# A nanobody against a nuclear transport factor 2 family protein

Picture an aspartate in the company of a tryptophan, a tyrosine and several aliphatic side chains. That acidic residue in greasy surroundings distinguished the site on our target, a nuclear transport factor 2 family protein from Kineosporia. Every structure and outcome here was computed, and none was checked by experiment.

The target sequence: MDAFEQTVRRYLALLATGTTAEIIDCFAPGATVEDPAGGPVLTGPAELQKLYGSLESTQRATDLHWLRVGGPCAVFGFSVSAGAHEIDVVEVMTFDAEARITSMRAFWGPDDIMTHSSPTTAEPAPR

The starting nanobody: QVQLQESGGGLVQAGGSLRLSCAASGGTFDNYVIGWFRQAPGKEREFVAASAGAVGMNYYADSVRGRFTISRDNAKNTVYLEMNSLKPEDTAVYYCAATKYFSLFLLLPSGMDFWGQGTQVTVSS

Backbone model:
């Protein structure tokens, strides 16, 4: 498995079940985050702690749909579930030589958000 | 210090309308996410709508999409929630909330830095 693909998969696993410190450890020093792209650029441990720390009290899941690696970059589509919400996101990452994330931009908008109605009886899929 | 003050709550019949206001003070809020959460008795606080000033976009929970409209007046540092076609299920305390850290987690109460005191909305059948 490509080292950048390994970092993407580890990041998504940690986003689902990891601690904030473990998520931040995927990033190189001085890494930048735009979430969503076009919004404020976050950098440094304090700002990344604010971003990812909001997840620690919430049941979370991620589902990777597709991934492409090209040079020191990856582009991937995934969904993230947190609380009653699910969001479809596309992210672009760049990496250093140790396969740590040097930048991340997340692409999503209002139409990519789904809110689940909590008390719904779901029927299993047909056999 | 950032302060948020809600107004406009009250009693309304099902199918009716209300307009909530959230006045922000203690700084400039043009780039803040300012939005609305609500809490019905015995339930968790839930996302309703948000205005993301830095990107000029508005976000809605599915349960209110098409019925509620959020708008922003930066000159007054005020965000409005126009609530139409109200249902008894919309009965809750509505809270204004704000953060300067826009992210995909803006839908979570834990993603907000500042909170108002709340305003009661009661929708009778």
């Amino acid at each position: 498995m490509d080292a950048f693909e390994q970092t993407v998969r580890r990041y998504l696993a940690l986003l689902a079940t990891g601690t904030t410190a473990e998520i931040i450890d995927c990033f190189a020093p001085g890494a930048t985050v735009e979430d969503p792209a076009g919004g404020p650029v976050l950098t440094g441990p304090a700002e990344l702690q604010k971003l990812y720390g909001s997840l620690e009290s919430t049941q979370r899941a991620t589902d990777l749909h597709w991934l492409r690696v090209g040079g020191p970059c990856a582009v991937f589509g995934f969904s993230v579930s947190a609380g009653a919400h699910e969001i479809d996101v596309v992210e672009v990452m760049t990496f250093d030589a140790e396969a740590r994330i040097t930048s991340m931009r997340a692409f999503w908008g209002p139409d990519d958000i789904m809110t689940h109605s909590s008390p719904t009886t779901a029927e299993p899929a047909p056999r | 210090q950032v302060q948020l003050q809600e107004s406009g709550g009250g009693l309304v019949q099902a199918g009716g309308s209300l307009r909530l206001s959230c006045a922000a003070s203690g700084g400039t809020f043009d780039n803040y996410v300012i939005g609305w959460f609500r809490q019905a008795p015995g339930k968790e606080r839930e996302f309703v709508a948000a205005s993301a000033g830095a990107v000029g976009m508005n976000y809605y929970a599915d349960s209110v999409r098409g019925r509620f409209t959020i708008s922003r007046d930066n000159a007054k540092n005020t965000v409005y929630l126009e609530m139409n076609s109200l249902k008894p299920e919309d009965t809750a305390v509505y809270y204004c909330a704000a953060t300067k850290y826009f992210s995909l987690f803006l839908l979570l109460p834990s993603g907000m830095d500042f909170w108002g005191q709340g305003t009661q909305v009661t929708v009778s059948s």

Numbering runs sequentially along each chain, with no antibody scheme. The binder's CDR3 loop lay against that aspartate, target Asp35, while CDR2 reached the target's Trp108 and Pro110. Each variant was made from the best design so far, which I'll call the template.

## CDR3 and the target's helix

M112F changed a binder methionine that had no steady contact with the target. The prediction hardly moved. Phenylalanine found no partner either, and binder Asp62 lost its contact with target Met114 at no evident cost.

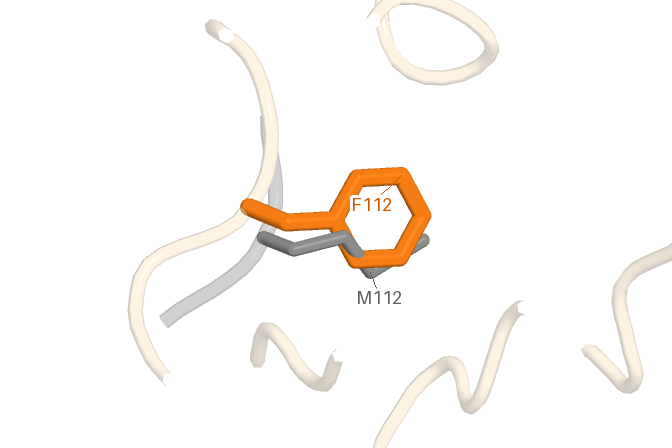
M112F, with no target residue near enough to draw; close-ups show the old side chain in gray, the new in orange and target residues in blue. These views use one predicted model apiece and draw its polar contacts as dashes; the text follows the consensus of the predictions, so the two can differ.

Y101Q replaced a binder tyrosine resting on target Leu42, Glu47 and Lys50. This variant came out level with the template. Glutamine touched Leu42, Lys50 and Leu51 and hydrogen-bonded to the Glu47 backbone, while binder Phe102 left target Trp108, so gains and losses may have cancelled.

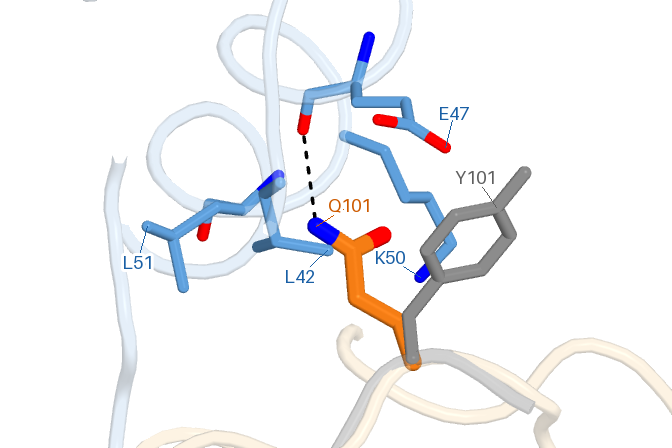
Y101Q beside target Leu42, Glu47, Lys50 and Leu51.

Next door, F102L removed a binder ring that lay against target Pro36 and Trp108. Predicted binding stayed about the same. Leucine kept only Pro36, suggesting that the ring's contact with the tryptophan was dispensable.

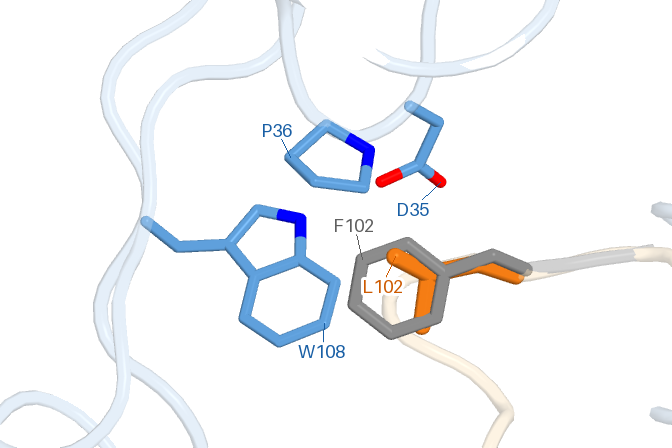
F102L with target Asp35, Pro36 and Trp108.

Y101F took the hydroxyl off the binder tyrosine at target Leu42, Glu47 and Lys50. The modelled complex was about as stable as before. Phenylalanine retained Glu47 and Lys50, so neither the hydroxyl nor the Leu42 contact seemed essential.

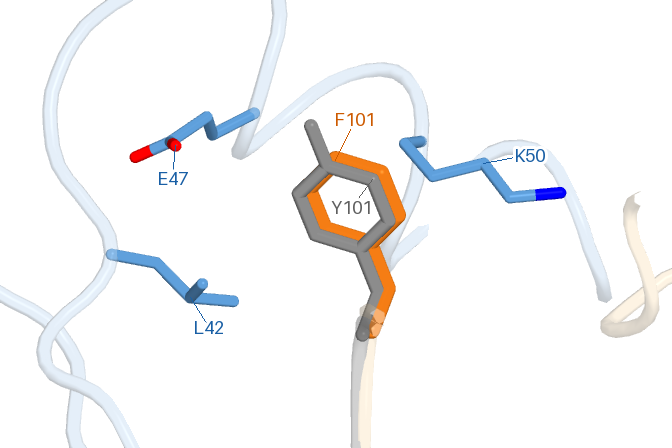
Y101F with target Leu42, Glu47 and Lys50.

D113N neutralized a binder aspartate that only grazed target Lys50. The edit was predicted to impair binding. Asparagine made no lasting contact, and I'd infer a lost attraction to the lysine, since opposite charges interact even without close packing.

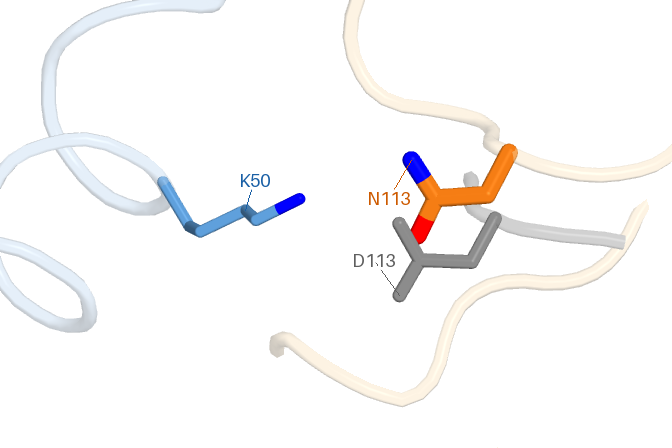
D113N near target Lys50.

S110T added a methyl group to a binder serine that touched target Ser54 and hydrogen-bonded to its backbone. The prediction was essentially a tie. Threonine preserved both interactions, presumably because it still offered a hydroxyl.

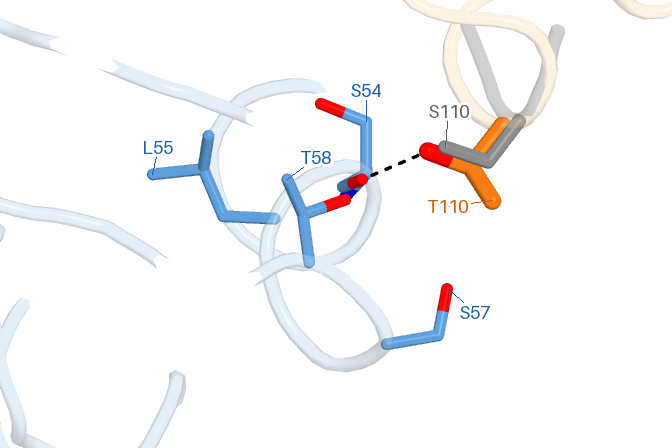
S110T with target Ser54, Leu55, Ser57 and Thr58.

## The CDR2 edge

M57L exchanged the binder methionine lying on target Pro110 for leucine. It made little difference to predicted binding. Leucine covered the same proline, which apparently accepted either nonpolar partner.

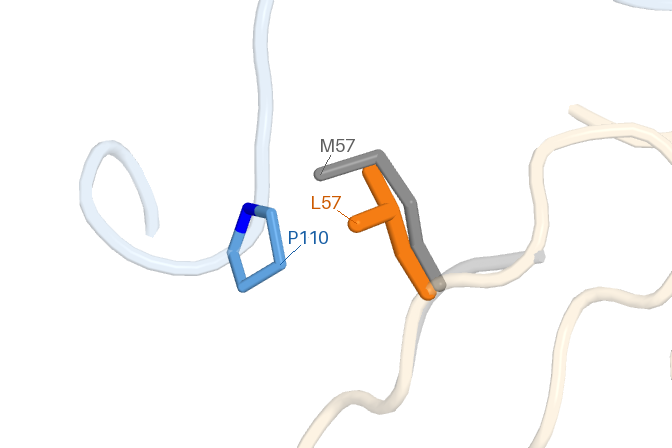
M57L beside target Pro110.

V55I enlarged a binder valine that just brushed target Gly38 and Gly39. The variant kept pace with the template. Isoleucine settled against Gly38, while binder Asp62 lost target Met114. A glycine probably offered too little surface to reward the extra carbon.

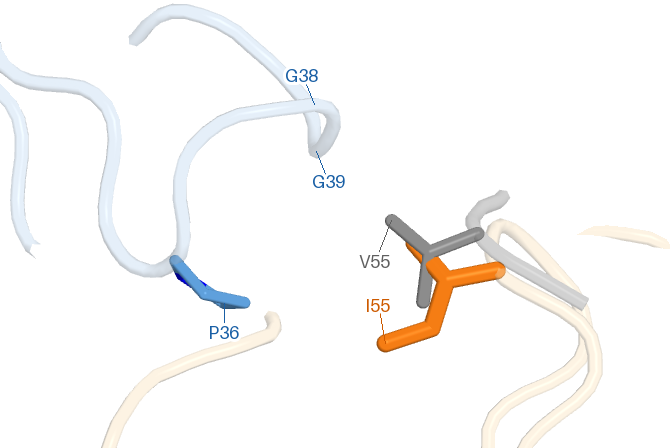
V55I with target Pro36, Gly38 and Gly39.

## Around the target's Asp35 and its neighboring strands

I34M and L107I came together. Binder Ile34, in CDR1, had no regular target partner, whereas Leu107 touched target His85, Ile87 and Ile113 and made a backbone hydrogen bond to His85. The pair left predicted binding about unchanged, so the starting design remained the template.

Met34 stayed out of contact, and Ile107 kept the two isoleucines but gave up His85. Binder Leu108 lost target Ala82, and binder Ser110 traded packing against target Ser54 for a hydrogen bond to Thr58. These shifts may have offset one another.

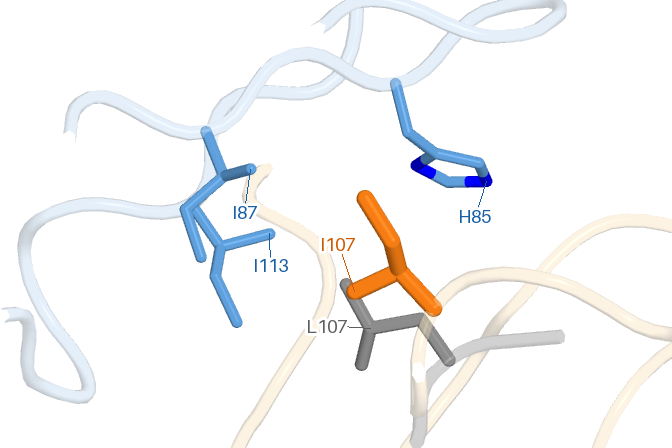
L107I with target His85, Ile87 and Ile113.

Another pair was L104P and D113Q. Binder Leu104 sat against target Asp35, Ile87 and Trp108, with its backbone hydrogen-bonded to Asp35, and binder Asp113 skimmed target Lys50. This variant came out behind in the prediction, and its pose was too uncertain to read contacts from. Proline has no backbone amide hydrogen to donate to an aspartate, and glutamine has no charge to attract a lysine, so either edit could have been responsible.

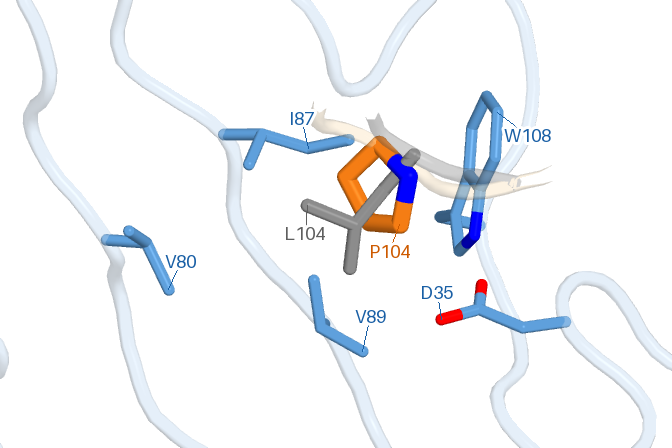
L104P with target Asp35, Val80, Ile87, Val89 and Trp108.

L104M put a longer, unbranched side chain in place of that same leucine at target Asp35, Ile87 and Trp108. It was predicted to improve binding, and the variant became the template. Methionine preserved the backbone hydrogen bond and lay against Asp35, Trp108 and now Val89. Its flexibility likely let it reach further along the hydrophobic strand without disturbing the backbone.

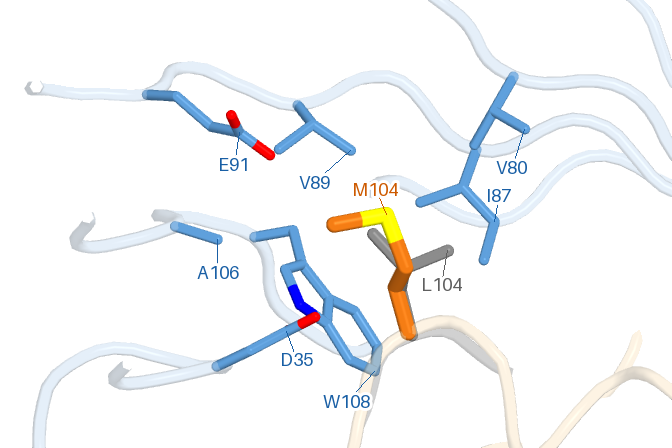
L104M among target residues including Asp35, Ile87, Val89 and Trp108.

## The flanks at target Pro110, Lys50 and Ser54

N58F placed an aromatic ring where a CDR2 asparagine had only glancing contact with target Pro110. The modelled complex was neither stabilized nor destabilized to any real degree. Phenylalanine's contact was just as marginal, so the added bulk apparently went unused.

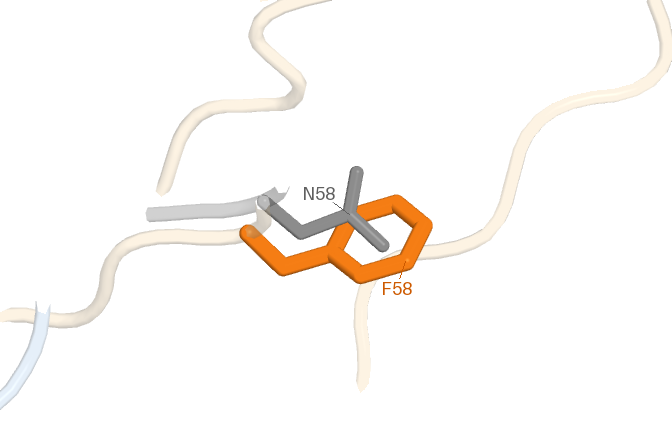
N58F, with no target residue close enough to show.

T99D and P109T altered two CDR3 residues, neither in steady contact with the target. Together they were predicted to stabilize the complex greatly, and both joined Met104 in the template.

Binder Asp99 formed a salt bridge with target Lys50. Binder Thr109 hydrogen-bonded to target Ser54 and nestled against Ser54, Leu55 and Thr58, while binder Ser110 let go of Ser54. Further away, binder Phe105 gained target Leu15 and Val80, binder Val55 gained target Pro36, and binder Leu107 lost target Ile113. Both new side chains suited the helix's polar residues, and removing the proline may have let the loop resettle. Neither edit was tried alone, so we can't divide the credit.

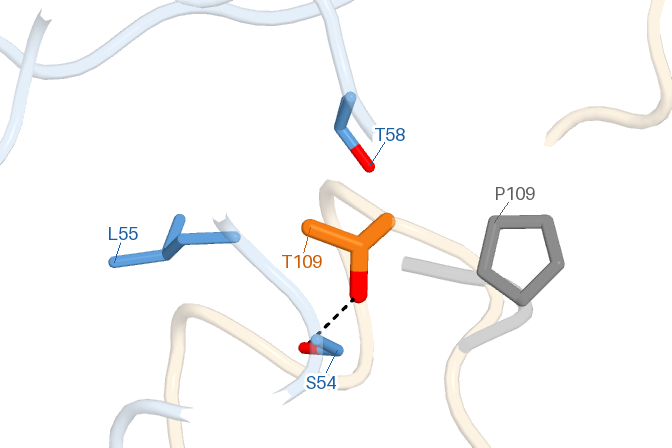
P109T, with the old binder laid onto the new pose, beside target Ser54, Leu55 and Thr58.

S103A and G111D changed a binder serine resting on target Asp35 and a glycine at the fringe of target Lys50 and Ser54. The prediction put this variant far behind the template.

Ala103 still touched Asp35, and Asp111 met Ser54 with a hydrogen bond. Binder Phe47 and Leu106 picked up target Ile113 and Lys50, respectively, and binder Tyr101 exchanged target Glu47 for Pro40. Meanwhile, binder Val55 lost target Pro36, and binder Asp62 lost its hydrogen bond to target Thr115. Those contacts don't readily explain so large a drop. Removing a hydroxyl beside Asp35, or losing glycine's backbone freedom, might have been to blame.

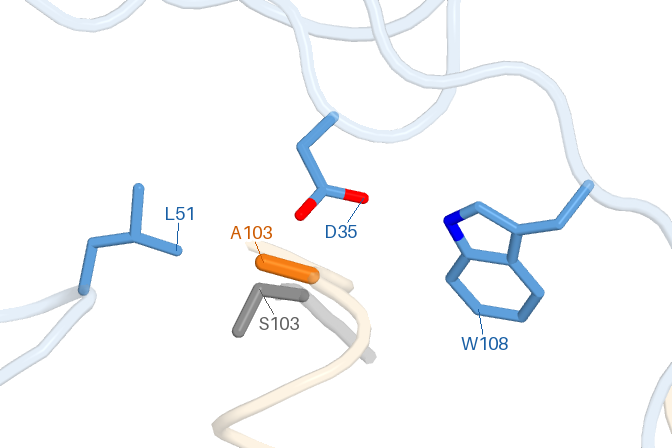
S103A with target Asp35, Leu51 and Trp108.

## The patch around target Trp108 and Ile113

L107I was then tried alone, in a template where binder Leu107 leaned on target Trp108. The variant came out ahead in the prediction, and the edit was carried forward. Isoleucine spanned target Ile87, Trp108 and Ile113. Binder Leu108 gained target Ser81, although binder Met104 and Phe105 lost contacts with target Ile87 and Val80, respectively.

Branching nearer the backbone seemed to fit this hydrophobic patch. Recall that the same edit was neutral alongside I34M: either that partner masked a benefit, or the intervening CDR3 edits changed what fitted here.

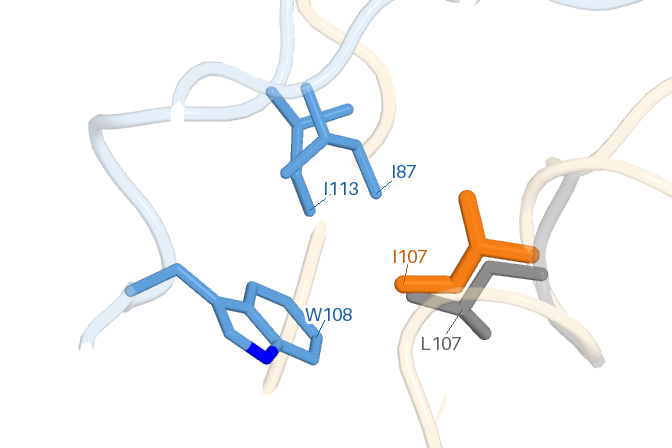
L107I with target Ile87, Trp108 and Ile113.

Y59F removed the hydroxyl from a CDR2 tyrosine lying across target Trp108, Gly109, Pro110 and Ile113. It was predicted to destabilize the complex, and the tyrosine stayed. Phenylalanine touched the same residues, so the contacts offer no explanation. Perhaps a polar tip suited this edge better.

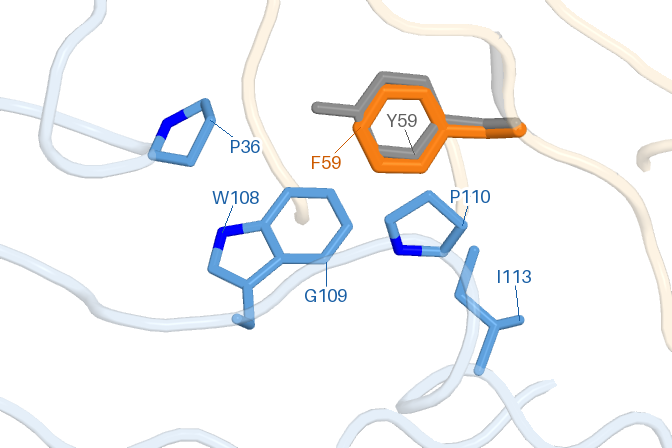
Y59F with target Pro36, Trp108, Gly109, Pro110 and Ile113.

## The whole interface

The best design carried T99D, L104M, L107I and P109T. It came out far ahead of the starting nanobody in the prediction, with a confidently modelled interface.

Its sequence: QVQLQESGGGLVQAGGSLRLSCAASGGTFDNYVIGWFRQAPGKEREFVAASAGAVGMNYYADSVRGRFTISRDNAKNTVYLEMNSLKPEDTAVYYCAADKYFSMFLILTSGMDFWGQGTQVTVSS

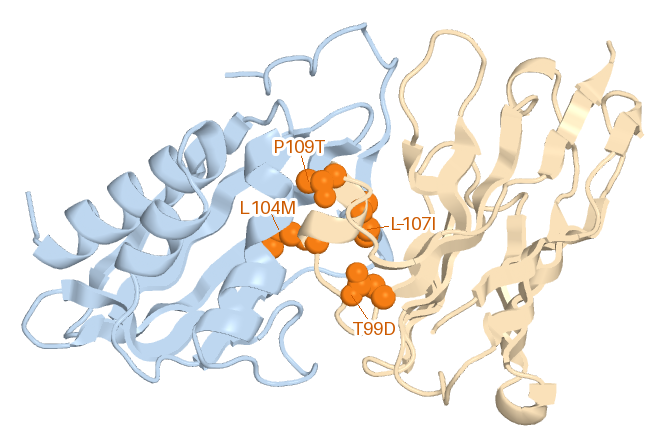
The whole final complex, with the target pale blue, the binder pale orange and side chains that differ from the start as orange spheres.

So what did this target want? The predictions favored a hydrophobic CDR3 tip with a backbone hydrogen bond from binder position 104 to target Asp35. Methionine was preferred there, reaching target Val89, and isoleucine at binder 107 was preferred in the remodelled loop. Binder Phe105 and Leu108 added nonpolar packing, though neither was varied.

Along the target's helix, the predictions favored polar partners: aspartate at binder 99 together with threonine at 109, facing target Lys50 and Ser54. They also favored keeping binder Asp113, which ended in its own salt bridge to Lys50, and, on the other flank, binder Tyr59 over target Trp108 and Pro110.

Binder positions 55, 57, 58, 101, 102, 110 and 112 tolerated the edits tried, without gain. The changes to avoid, as modelled, were neutralizing binder Asp113, removing the Tyr59 hydroxyl, and the pairs L104P with D113Q and, above all, S103A with G111D.